Minibinder design against the mouse AIM2 pyrin domain

The target is the pyrin domain of mouse interferon-inducible protein AIM2: MESEYREMLLLTGLDHITEEELKRFKYFALTEFQIARSTLDVADRTELADHLIQSAGAASAVTKAINIFQKLNYMHIANALEEKKKE

The starting minibinder is: GPLTPEERAALDFVRRFRRLPFPGGPRSYADYLAQRRREVRDPEARRLYEEALRRRQRLMAASKAESQEAERQYARAVIAVLRAEGLEELLRRR

Structure prediction before any mutation:
């Protein structure tokens, strides 16, 4: 069910970052996902998680999000998501 | 060694903070800490917010090998902030 992946993206990922870090995440999301810039700019964290899943599918969205966190050197979050994915 | 129950509770509190009904609306604990650092006039209290933010930044970039110690240090800094705010009871709720 997509709800587990949405929960993972929010609770283990996006909820932990600051507003400034979220802006940086959205910048990299432009290159990883097929989502209009205007859609990303106005999305809150919940809406963003839904957009990522609708764009790439639930499992792929998590993998792409991990890649973005790694690029940003938010390794703690990337590693936590990796561990959750293995469960 | 492993995180103490209090240290784990502090990290759980941080994880849940965005969903708590704190003044100023939903935000990450790190955004809350940054705001408090800017608002607080007492130098001792300000140092606690500064230290928590510093430890959070180290945790964010920590490798897997560094992760447990970075979590411990962040958790301890958070506990110190909550004690200074008189909010330590929040560690014992859920």
């Amino acid at each position: 069910m997509e709800s587990e992946y949405r929960e993972m993206l929010l609770l283990t990922g996006l909820d932990h970052i600051t507003e400034e870090e979220l802006k940086r995440f959205k910048y990299f999301a432009l290159t990883e996902f097929q989502i209009a810039r205007s859609t990303l700019d106005v999305a809150d964290r919940t809406e963003l998680a839904d957009h990522l899943i609708q764009s790439a599918g639930a499992a792929s969205a998590v993998t792409k999000a991990i890649n973005i966190f790694q690029k940003l050197n938010y390794m703690h979050i990337a590693n936590a998501l990796e561990e959750k994915k293995k469960e | 060694g492993p995180l103490t129950p209090e240290e784990r509770a502090a990290l759980d509190f941080v994880r849940r903070f965005r969903r708590l009904p704190f003044p100023g609306g939903p935000r990450s604990y790190a955004d809350y800490l940054a705001q408090r650092r800017r608002e607080v006039r007492d130098p001792e209290a300000r140092r606690l917010y500064e230290e928590a933010l510093r430890r959070r930044q180290r945790l964010m970039a920590a490798s897997k090998a560094e992760s447990q110690e970075a979590e411990r240090q962040y958790a301890r800094a958070v506990i110190a902030v909550l004690r200074a705010e008189g909010l330590e009871e929040l560690l014992r709720r859920r």

All structures and binding effects described here are computed estimates that have not been tested by experiment.

The first candidate is Asp31Lys/Lys64Asn. Binder Asp31 rests on target Thr18 and hydrogen-bonds to the Glu19 backbone, while binder Lys64 touches target Asn79. The pair is predicted to be very damaging, leaving no reliable binding pose. Relieving like-charge pairings with target Glu19 and Lys86 apparently does not repay what is lost, and the start remains the working design.

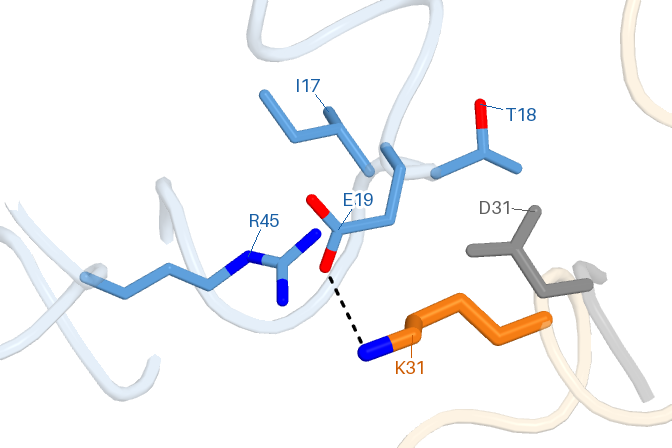
Asp31Lys, with the old side chain gray, the new one orange, and target Ile17, Thr18, Glu19 and Arg45 blue. Each close-up shows one of several predicted models, with close polar atoms joined by dashes; a bond that most other predictions lack is treated as absent in the text.

Arg18Tyr/Glu71Leu replaces an arginine salt-bridged to target Asp15 and a glutamate lying against target His76. This candidate is expected to be a far weaker binder and is dropped. Its placement is uncertain, so the missing salt bridge is only a possible cause.

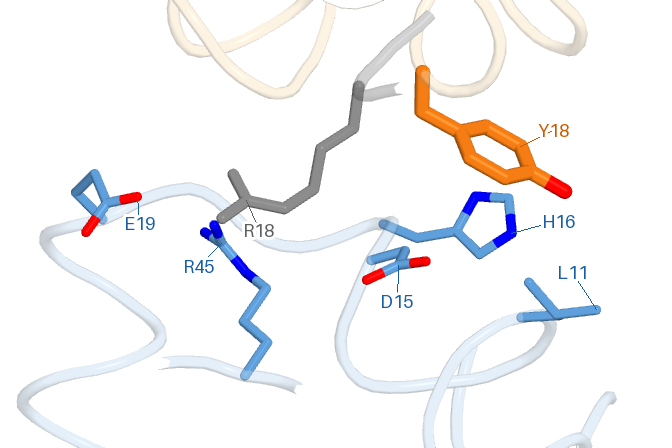
Arg18Tyr with target Leu11, Asp15 and Arg45.

Gln35Arg/Gln68Arg changes two residues without lasting target contacts. It is predicted to be tolerated, with no gain, and is not kept. Neither arginine engages the target, although binder Arg27 gains a salt bridge to target Glu19.

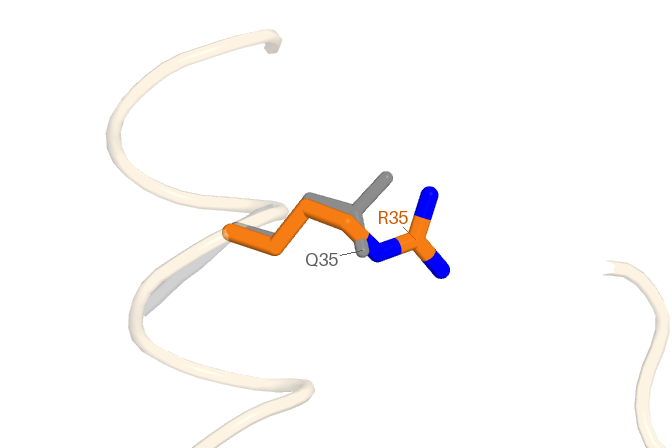
Gln35Arg, with no target residue close enough to show.

Val40Thr/Ala61Pro alters two loop residues: Val40 has no regular target partner, and Ala61 grazes target Asn73 and Met75. The pair is predicted to be highly advantageous and becomes the working design. Contacts at both positions are unchanged. Proline may stiffen the loop beside binder Met60, whose backbone hydrogen-bonds to target Met75 and His76, but either swap could contribute.

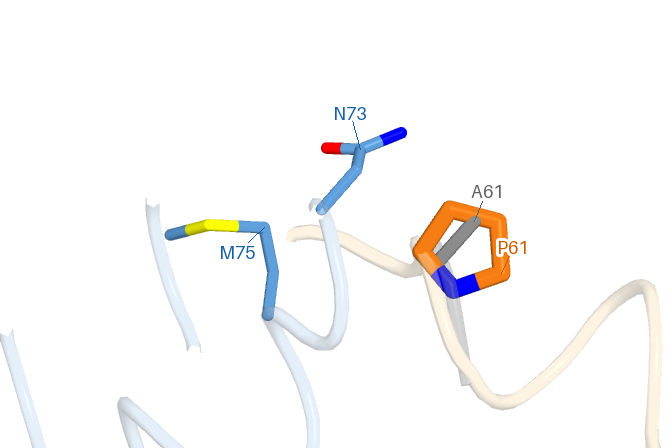
Ala61Pro with target Asn73 and Met75.

Pro61Ser/Glu71Lys removes that proline and reverses the charge against target His76. A much weaker binder is expected, with no dependable pose, and the candidate is discarded. A looser loop, a poor match between lysine and histidine, or both could be responsible.

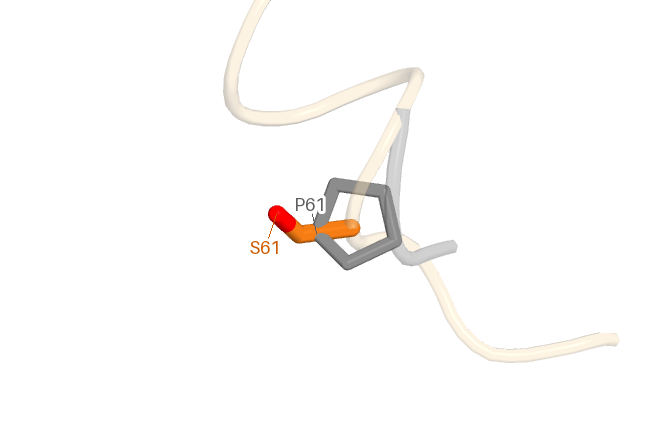
Pro61Ser, with the old binder overlaid on the new pose and no target residue nearby.

Ala9Gly/Pro26Ala/Gln57Glu/Arg92Phe involves no residue in steady touch with the target. It is predicted to be slightly advantageous, and all four swaps are kept. Binder Arg27 now lies against target Glu19 and makes a backbone hydrogen bond to Arg45, while binder Ser28 bonds to the target's Ile17 backbone. Losing Pro26 may let this loop settle closer, though that swap is not isolated.

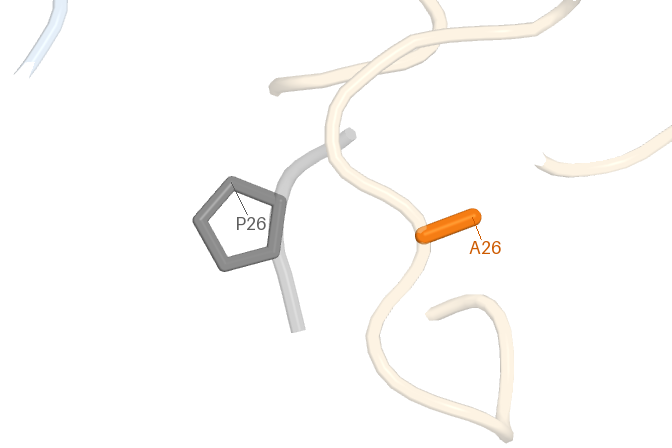
Pro26Ala, with the old binder overlaid on the new pose and no target residue in range.

Arg15Met/Asp31His changes the residue resting on target His16 and the aspartate at target Thr18 and Glu19. The prediction is severe damage, and neither swap is kept. No trustworthy pose emerges, as with the earlier Asp31 replacement, which hints that the small acidic side chain matters.

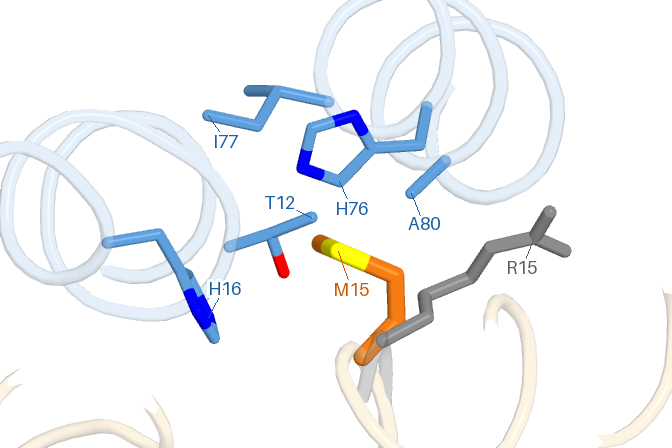
Arg15Met, with the old binder overlaid on the new pose, near target Thr12, His16 and His76.

Asp31Arg/Met60Phe replaces the same aspartate along with the methionine nestled against target Tyr74 and Ile77. It is expected to be a far weaker binder and is set aside. The complex cannot be modeled with confidence; charge reversal and a rigid ring in place of a flexible chain are both plausible causes.

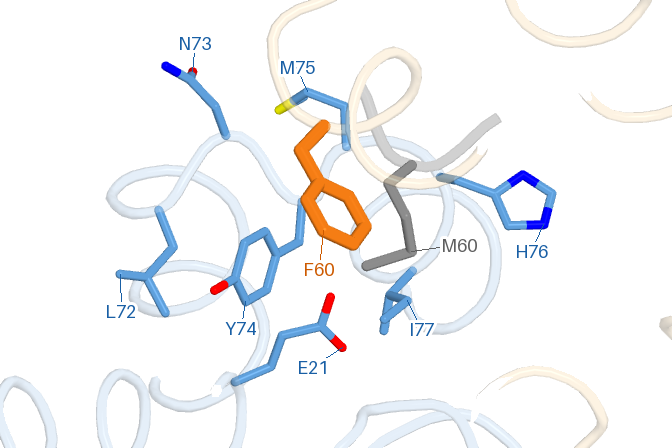
Met60Phe with target Tyr74, Met75, His76 and Ile77.

In Arg27Lys/Ser63Val, the outgoing arginine contacts target Glu19 and Arg45, and the serine brushes target Asn79. The swaps are predicted to be very damaging and are dropped. With no reliable pose, contacts offer no explanation, but preserving the charge at binder position 27 is evidently not enough here.

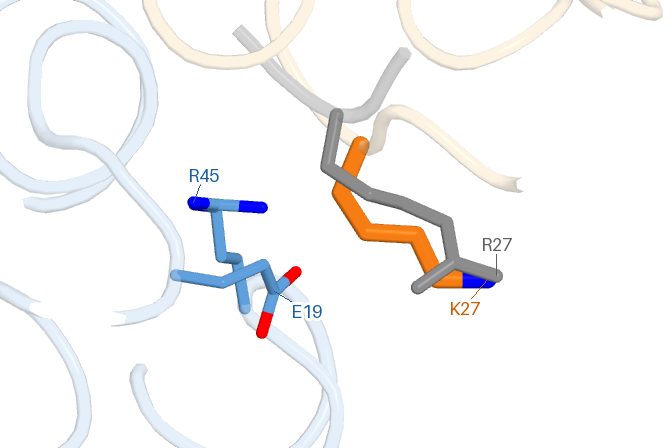
Arg27Lys with target Glu19 and Arg45.

Arg15Met/Arg27Thr exchanges the arginines that meet target His16 and Glu19. A slightly weaker binder is expected, so the working design stands. Binder Met15 still touches target His16, and binder Thr27 hydrogen-bonds to target Glu19 and Arg45, perhaps partly offsetting the loss of the salt bridge and of binder Ser28's bond. This mild result points to Asp31His as the main liability in Arg15Met/Asp31His.

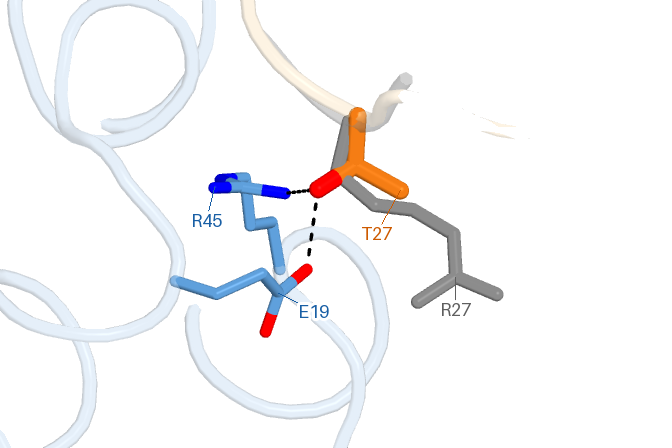
Arg27Thr with target Glu19 and Arg45.

Ala10Gly/Ala34Leu changes two helical alanines that lack persistent target contacts. It is predicted to be advantageous and is carried forward. Binder Leu34 just reaches target Thr18, binder Asp31 gains packing against target Glu19 and a salt bridge to Arg45, and binder Glu71 hydrogen-bonds to target His76. The benefit may come from a small reseating of the interface.

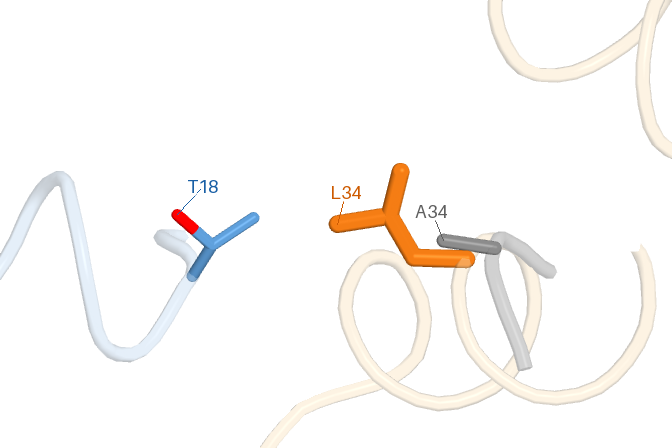
Ala34Leu with target Thr18.

Pro61Ala/Gln68Arg restores the alanine near target Asn73 and Met75 and replaces a noncontacting glutamine. It is expected to be a weaker binder and is not adopted. Ala61 makes the same light contacts, but binder Lys64 loses a salt bridge to target Glu83, and binder Asp31 its packing with target Glu19. Since Gln68Arg is tolerated in an earlier pair, lost loop rigidity is the likelier cause.

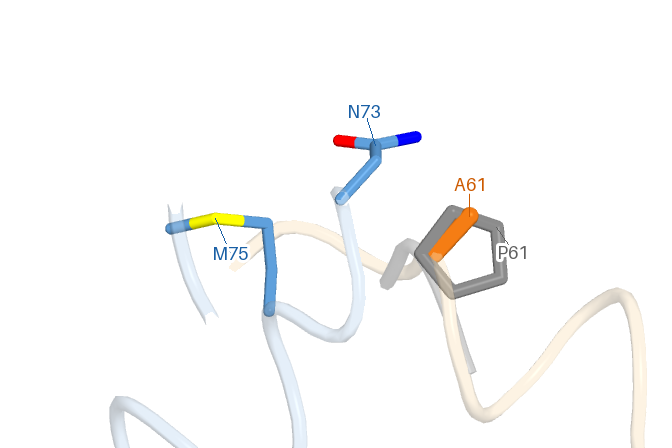
Pro61Ala with target Asn73 and Met75.

Phe13Leu/Leu20Asn/Glu44Arg/Glu51Ala swaps four residues with no stable target partners. The set is predicted to be tolerated but brings no improvement, and the working design stays. The new residues also remain unengaged, while binder Arg18 loses its packing against target Asp15 and Arg45, possibly balanced by less repulsion from the latter.

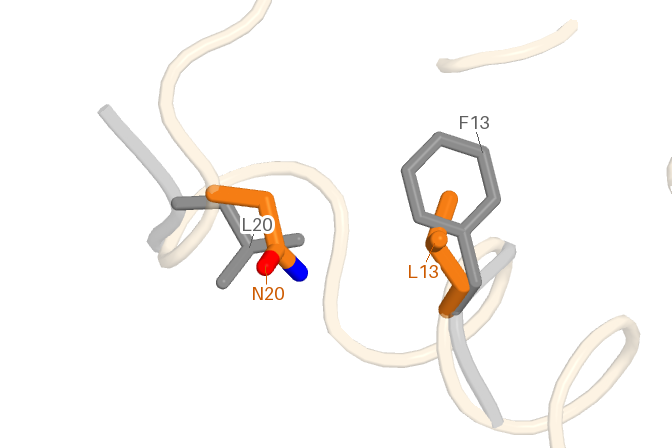
Phe13Leu and Leu20Asn, with no target residue nearby.

Arg18Phe/Ser28Tyr/Asp31Tyr/Met60Phe puts aromatic rings at positions contacting target Asp15, Ile17, Arg45 and Tyr74, respectively. It is predicted to be highly damaging and is discarded. No credible pose remains, probably because salt bridges are removed while bulk is added.

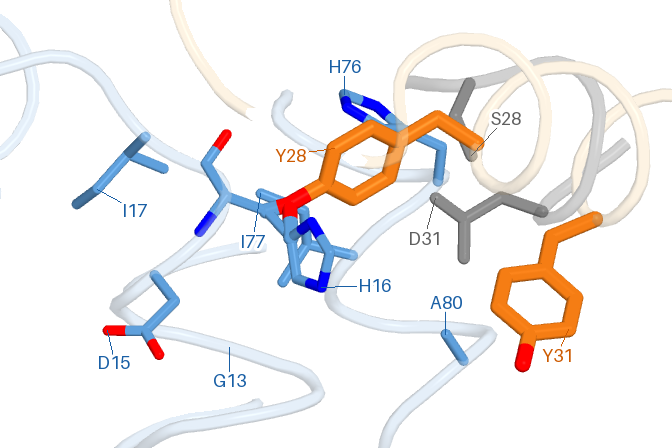
Ser28Tyr and Asp31Tyr, with the old binder overlaid on the new pose, near target Asp15, His16 and Ile17.

Met60Phe/Pro61Ser changes the neighbors facing the target stretch from Asn73 to Ile77. The candidate is expected to be a weaker binder and is left behind. Binder Phe60 keeps the backbone bonds and additionally reaches target His16 and Ile17, yet binder Lys64 loses its bridge to target Glu83. The larger ring or the freer loop may shift the adjoining helix.

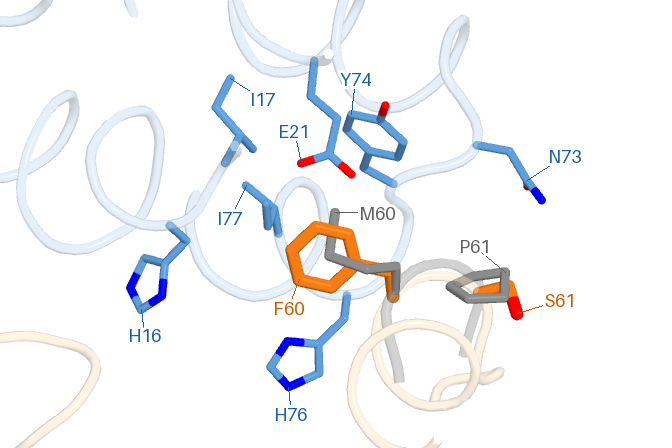
Met60Phe and Pro61Ser with target His16, Ile17, Asn73, Tyr74 and Ile77.

Ser28Tyr/Glu71Ala replaces residues hydrogen-bonded to the target's Ile17 backbone and His76. It is predicted to be slightly damaging and is not kept. Binder Ala71 loses touch with the target, while binder Tyr28 lies against target Asp15 and Arg45, where binder Arg18 no longer packs. The ring may compensate for part of the loss.

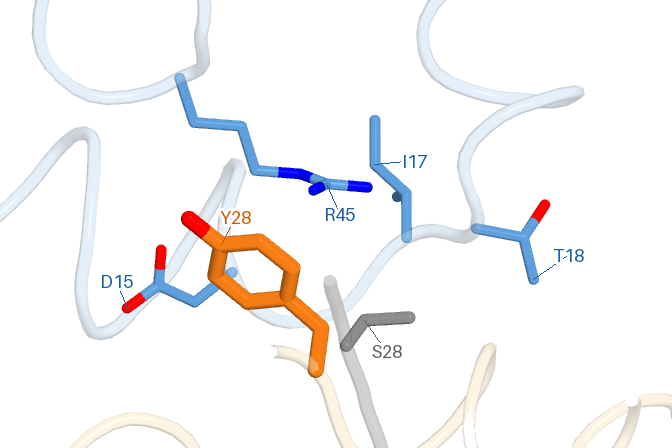
Ser28Tyr with target Asp15, Ile17, Thr18 and Arg45.

Arg18Tyr/Leu34Glu changes the salt-bridge partner of target Asp15 and the leucine skimming target Thr18. A far weaker binder is expected, and the working design is unchanged. Binder Tyr18 touches target Leu11 instead, binder Glu34 still grazes target Thr18, and binder Arg27 shifts toward target Asp15, losing its backbone bond to Arg45. Losing the arginine and adding an acid near an acidic patch may both hurt.

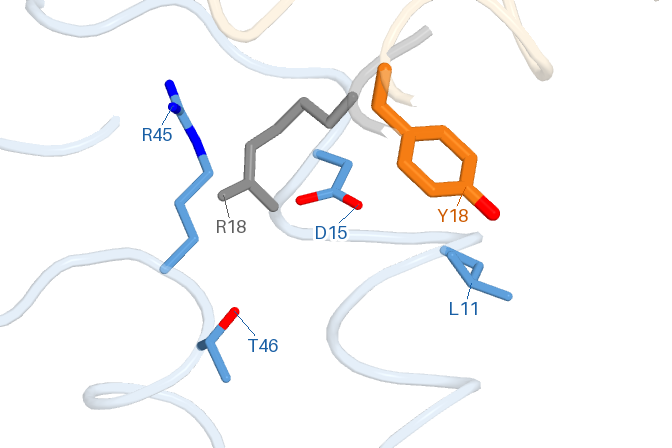
Arg18Tyr with target Leu11, Asp15, Arg45 and Thr46.

The best design carries Ala9Gly/Ala10Gly/Pro26Ala/Ala34Leu/Val40Thr/Gln57Glu/Ala61Pro/Arg92Phe and is expected to be a much stronger binder than the start: GPLTPEERGGLDFVRRFRRLPFPGGARSYADYLLQRRRETRDPEARRLYEEALRRRERLMPASKAESQEAERQYARAVIAVLRAEGLEELLFRR

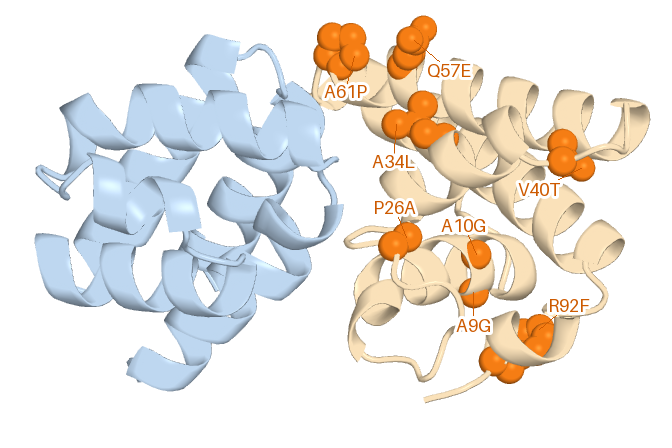
The final complex, with the target pale blue, the binder pale orange and side chains that differ from the start as orange spheres.

The predictions favor charged and polar partners for the target's Asp15 to Glu21 stretch and Arg45. Binder Arg18 pairs with target Asp15, binder Asp31 with target Arg45, and binder Arg56 (never varied) with target Glu21, supported by the binder's Arg27 and Ser28. Around target Tyr74 to Glu83, they favor a binder with flexible, hydrophobic Met60 beside rigid Pro61, a positive Lys64 and a hydrogen-bonding Glu71.

The predicted gains come from swaps at the edge of the interface or outside it, which leave these main contacting side chains in place. The models disfavor replacing binder Asp31 or Pro61 and putting aromatic rings at binder positions 18 or 60, even when a ring touches more of the target. Because every candidate combines swaps, these single-position preferences remain inferences.